# A helical minibinder against a Pseudomonas methyl-accepting chemotaxis protein

Target sequence: MDSKERQLTELLGLTARTLTHLTASMTSMSFELLRSEDEVTRTAGRRMIDRMATISSGLDEHWRLIGDLTGVHLAQEQIETVTEIQLQRKTVAPIVS

Starting binder: VRAAIENLATLVEVFVLMMELRAAAGDPAEKERLIDEIDRGFERFAEQERAVAEAIRRLARAR

Predicted complex (target, then binder):
Amino acid sequence: MDSKERQLTELLGLTARTLTHLTASMTSMSFELLRSEDEVTRTAGRRMIDRMATISSGLDEHWRLIGDLTGVHLAQEQIETVTEIQLQRKTVAPIVS
Amino acid sequence: VRAAIENLATLVEVFVLMMELRAAAGDPAEKERLIDEIDRGFERFAEQERAVAEAIRRLARAR
């Protein structure tokens, strides 16, 4: 068993976990941008929320691939984060104009 | 591995740009520049994520 292969897998998992947390923080900031009195900033915030949803979907596949590689699925915390982001997008995007 | 680290670094850069955009209230030219940089950062992240996913798939199938 290669030590480098184990370290590579750990790094991939750590990176994916960090991306999940960062995505949640960026989504929260995107909602703060929607509260700006500046219309340019609000428009950018709406676009950023859309992009955060796309990133969240990509992270689901990223976690799945890591699970396949390791034989262990560490998706519990990631699933909760994705669901929270999607709820925030749904609440803000369709109602705010 | 290097692609995964670059992917994380790109998203962190976008996050910093978003914080700068929030702080740049009242400067339309700076806001427009930051928004463009943020948009390009998101596109680069998507490309890098695809490359990381492909690399992981090759590792899994090669075994």
């Amino acid at each position: 068993m290669d030590s480098k292969e184990r370290q590579l897998t750990e790094l991939l998992g750590l990176t994916a976990r960090t991306l999940t947390h960062l995505t949640a923080s960026m989504t929260s900031m995107s909602f703060e941008l929607l509260r700006s009195e500046d219309e340019v900033t609000r428009t950018a915030g709406r676009r950023m929320i859309d992009r955060m949803a796309t990133i969240s979907s990509g992270l689901d596949e990223h976690w799945r691939l890591i699970g396949d590689l390791t034989g262990v699925h560490l998706a519990q915390e990631q699933i909760e984060t994705v669901t929270e982001i999607q709820l925030q997008r749904k609440t803000v995007a369709p109602i705010v104009s | 591995v290097r692609a995964a680290i670059e992917n994380l670094a790109t998203l962190v850069e976008v996050f910093v740009l978003m914080m700068e955009l929030r702080a740049a209230a009242g400067d339309p030219a700076e806001k427009e520049r930051l928004i463009d940089e943020i948009d390009r950062g998101f596109e680069r992240f998507a490309e890098q994520e695809r490359a990381v996913a492909e690399a992981i798939r090759r590792l899994a199938r090669a075994r």

The site on this chemotaxis protein is a helical surface rich in leucine and methionine, bordered by charges. The binder's first helix lies against target L19, L22, M26 and M29, while its second runs from target D38 past R51 to L69.

The structures are computed, so every effect on binding is a prediction rather than a measurement. Each trial starts from the running best, and residues belong to the binder unless assigned to the target.

## The first helix and its neighbors

Trial 1, L21F, is predicted to be harmless. Leucine only grazes target L33, A44 and M48, whereas phenylalanine settles against target L33, T41 and A44. Losses elsewhere, including the salt bridge from R57 to target E61, may offset that packing. Swaps that bring no gain are left behind.

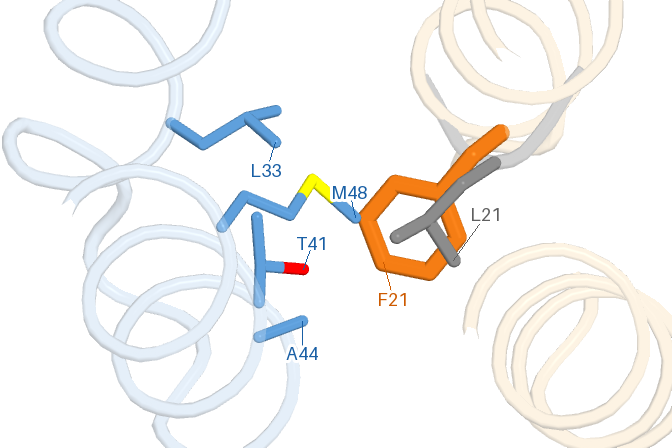
L21F, with the old side chain gray, the new one orange, and target L33, T41, A44 and M48 blue. Each close-up shows one of several predicted models, with close polar atoms joined by dashes; a bond that most other predictions lack is treated as absent in the text.

Trial 2 pairs L8I with D39E, and predicted binding holds steady. Isoleucine keeps leucine's contacts with target T18 and L19 and adds target T15. The longer acid loses its salt bridges to target R47 and R51, so the effects may cancel.

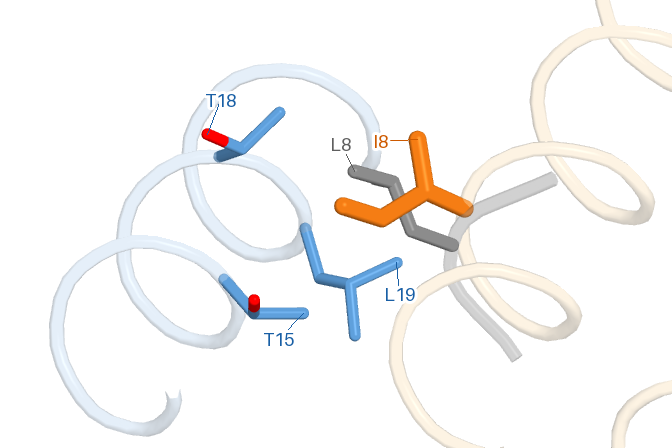
L8I beside target T15, T18 and L19.

In trial 3, M19S is predicted to be harmless. Methionine rests on target M29, which serine scarcely reaches. F15 and M18 also cover that residue, perhaps making this contact dispensable.

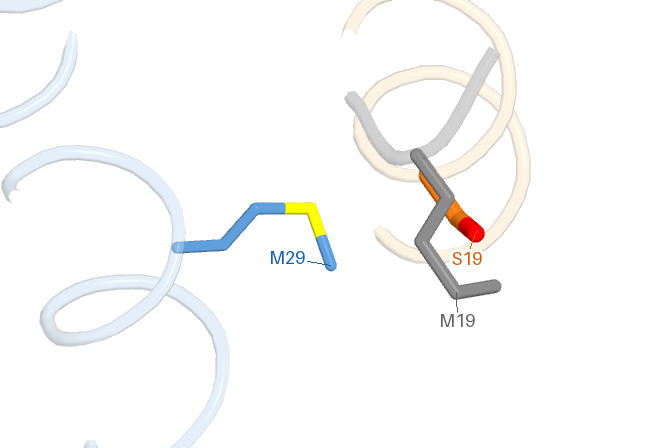
M19S beside target M29.

## Along the second helix

With E43D and A53Q, trial 4 is predicted to bind more tightly. The shorter acid still pairs with target R51. Where alanine only brushes target L65, glutamine lies against it and hydrogen-bonds to the backbone of target G58, while E49 gains a hydrogen bond to target H62. Glutamine's reach is a plausible cause, though neither swap is tested alone. Both enter the running best.

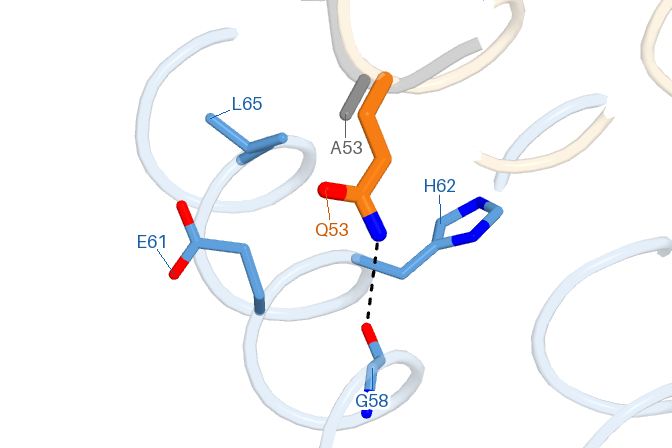
A53Q among target G58, E61, H62 and L65.

Trial 5 combines I35L and F42W and is predicted to be very harmful. Beforehand, I35 touches target A44, and F42 nestles among target M26, R51, M52 and I55. The variant cannot be placed reliably. Tryptophan may be too bulky here, but the reshaped residue 35 could also contribute.

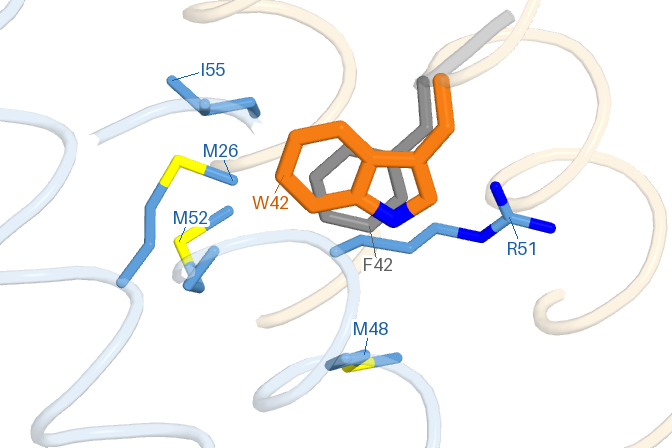
F42W among target M26, M48, R51, M52 and I55.

A29E, in trial 6, leaves predicted binding essentially unchanged. Neither alanine nor glutamate makes lasting contact with the target, so the added charge presumably has little to act on.

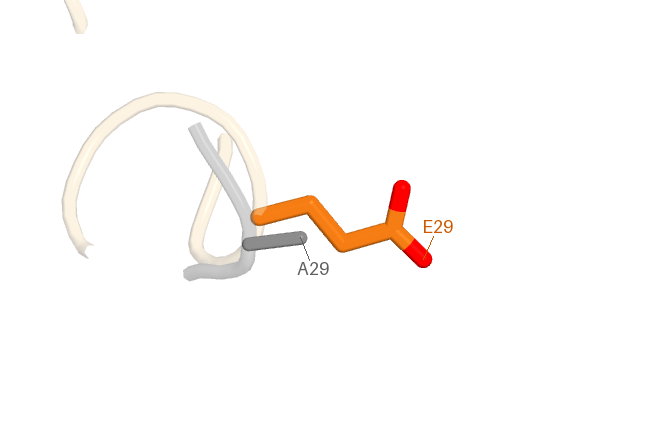
A29E, with no target residue near enough to draw.

Trial 7 introduces I56Y and R57F and is predicted to bind more weakly. Isoleucine contacts target L12, L65 and L69; tyrosine gives up target L12 and picks up target H62 and I66. Phenylalanine loses both arginine's salt bridge to target E61 and its contact with target L65. Either aromatic could be responsible.

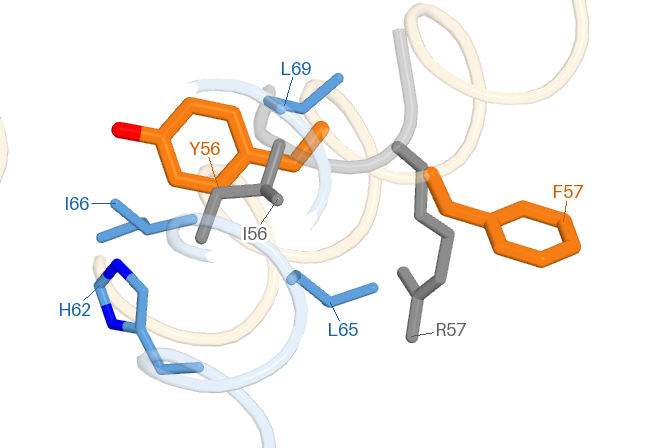
I56Y and R57F near target H62, L65, I66 and L69, with the old binder laid onto the new pose.

The predicted effect of Q53N and I56L in trial 8 is harmful. Asparagine, one carbon shorter, loses the backbone hydrogen bond to target G58. Leucine retains target L65 but lets go of target L12 and L69. Length, branching or both appear to matter even when the chemistry is conserved.

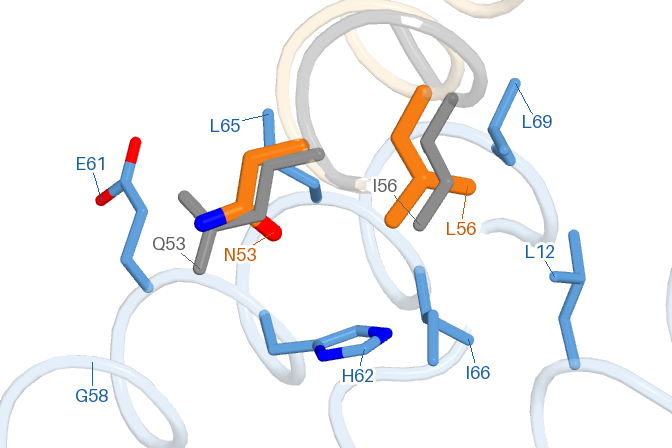
Q53N and I56L with target L12, G58, L65 and L69.

Trial 9, D43Q with F45V, is predicted to weaken binding. It removes the charge that pairs with target R51 and the ring that spans target L19 and I55. Either loss could matter, but the modelled placement is too uncertain to give new contacts.

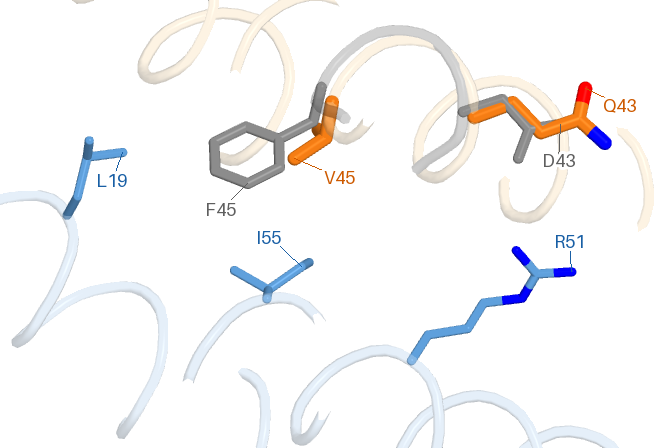
D43Q and F45V beside target L19, R51 and I55.

## The charged borders

In trial 10, A60R is predicted to be harmless. Alanine's contact with target L69 gives way to arginine's with target D68, without a salt bridge. I56 also loses target L12, suggesting that this contact alone is not decisive.

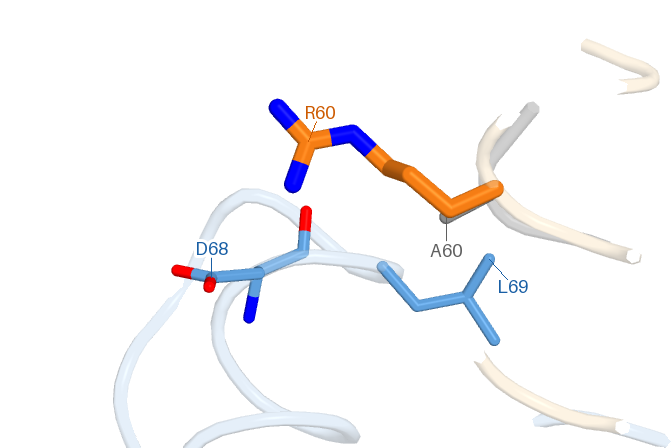
A60R beside target D68 and L69.

V14M and D39E together make little predicted difference in trial 11. Methionine sits on target M26 just as valine does. Here glutamate bridges to target R47 and R51, where aspartate engages only the latter, yet the extra pairing brings no evident gain.

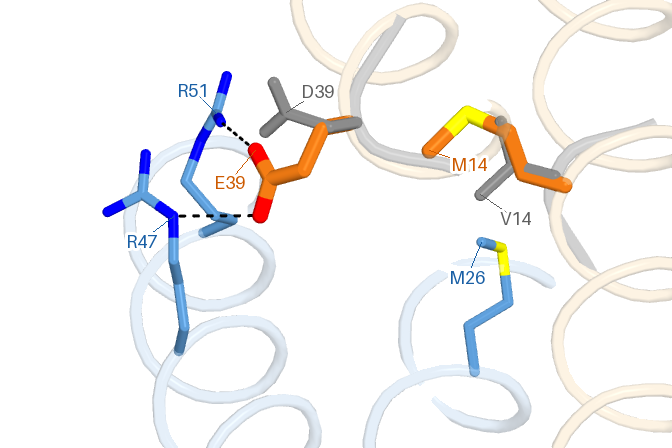
V14M and D39E with target M26, R47 and R51.

Trial 12, carrying R22Y and D39A, is predicted to bind far more weakly. R22 lies along target M29 and L33 and pairs with target E32, while D39 pairs with target R51. Neither replacement can form a salt bridge, and no dependable binding arrangement emerges. Lost charge pairing is a likely cause, though the two swaps cannot be separated.

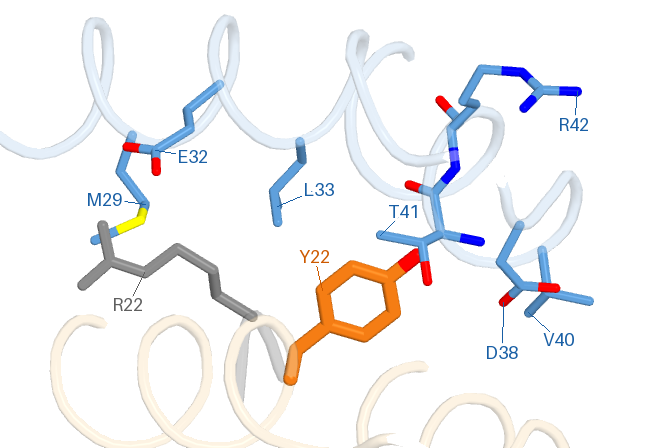
R22Y near target M29, E32 and L33, with the variant laid onto the earlier design's pose.

In trial 13, K31E with A55E is predicted to be helpful. Lysine's salt bridge to target D38 becomes a close approach of like charges, normally unfavorable, although E31 also touches target V40 and hydrogen-bonds to target T41. Residue 55 has no consistent partner before or after. The contacts do not readily explain the gain, but both swaps join the running best.

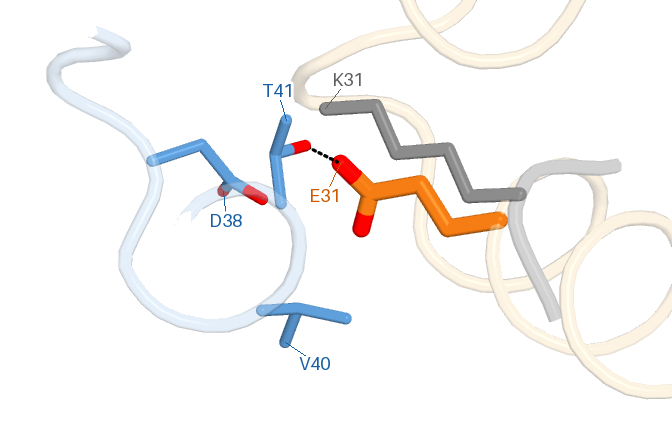
K31E beside target D38, V40 and T41.

## The central patch and the chain ends

Trial 14 brings F42Y and R57F, a pair predicted to be harmless. Tyrosine keeps the ring against target R51, M52 and I55, though not target M26. F57 loses the bridge to target E61 but stays on target L65. That tolerance points toward I56Y as the trouble in trial 7, without isolating it.

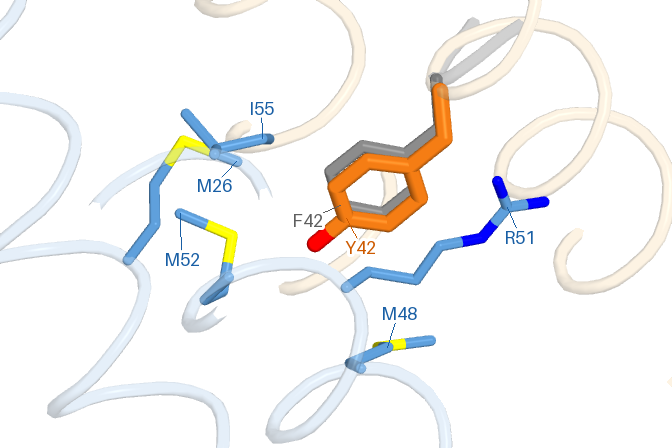
F42Y among target M26, M48, R51, M52 and I55.

Predicted binding stays level with V14I and L59R in trial 15. Isoleucine preserves valine's contact with target M26. Arginine only skims target L69, where leucine sits snugly, and R63 loses its hold there too, so this edge seems forgiving.

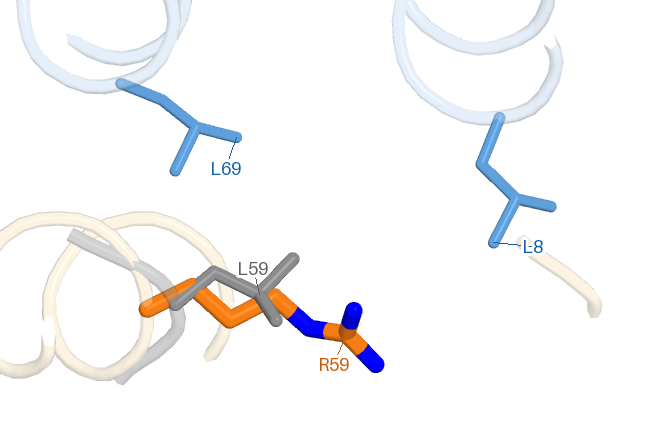
L59R beside target L8 and L69.

Trial 16 couples D43Y with I56E and is predicted to be severely harmful. Tyrosine forfeits the salt bridge to target R51 and finds no stable replacement. Glutamate keeps target L65 but loses target L69, and brings a charge to a greasy patch. Both changes are plausibly costly.

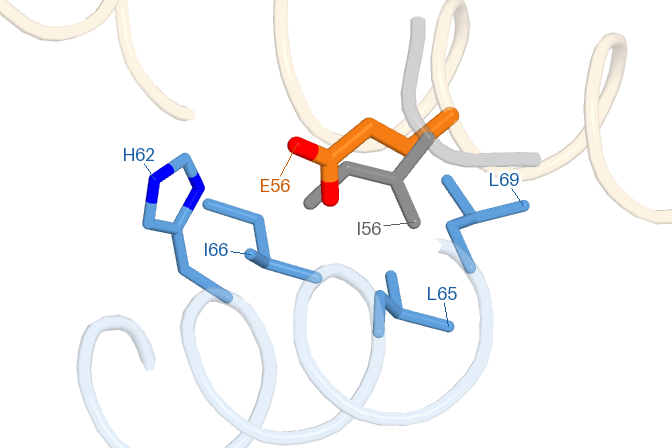
I56E near target H62, L65, I66 and L69, with the old binder laid onto the new pose.

With V1S alone, trial 17 is predicted to bind far more tightly. Valine rests on target L11, whereas serine only brushes target L8 and L11; elsewhere, I56 gains target I66. Serine can cap the start of a helix, which might help, but the contacts do not account for so large a gain. The swap is kept.

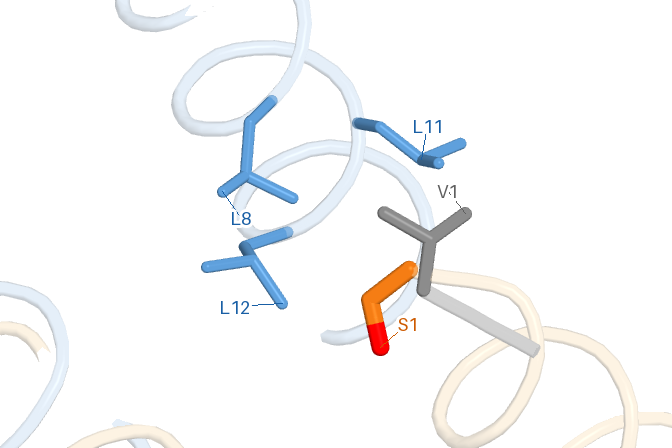
V1S beside target L8, L11 and L12.

## The whole interface

The best design overall comes from trial 17. It carries V1S, K31E, E43D, A53Q and A55E, and is predicted to bind far more tightly than the start.

Final binder: SRAAIENLATLVEVFVLMMELRAAAGDPAEEERLIDEIDRGFDRFAEQERAVQEEIRRLARAR

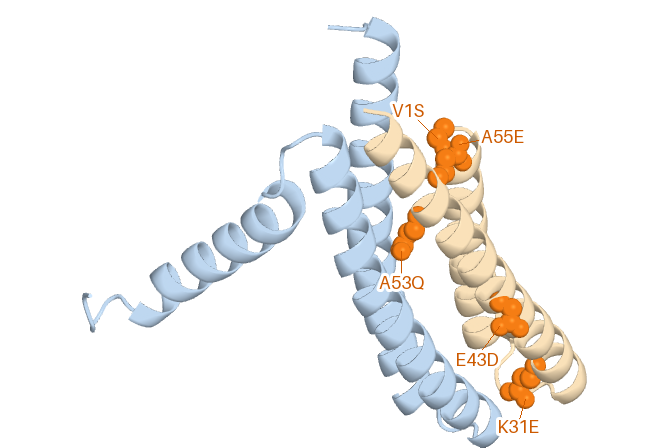
The final complex, with the target pale blue, the binder pale orange and side chains that differ from the start as orange spheres.

The predictions favor a hydrophobic face held between polar anchors. L8, L11, F15 and M18 cover the stretch from target L19 to M29, while I38, F42 and F45 cover target M48 to I55, although several of these positions are never varied. Around them, the favored design has arginine at 22 for target E32, acids at 39 and 43 for target R47 and R51, and glutamine at 53 to reach the backbone of target G58. Isoleucine at 56 suits the patch around target L65 and L69.

Serine at position 1 is the only predicted gain traced to a single swap; the glutamates at 31 and 55 are favored as a pair. Positions 14, 19, 21, 29, 59 and 60 appear tolerant.

The cautions all come from paired swaps. The predictions favor keeping phenylalanine or tyrosine at 42 over tryptophan, and they argue against shrinking 45, shortening 53, replacing isoleucine at 56, or stripping the charges from 22, 39 and 43.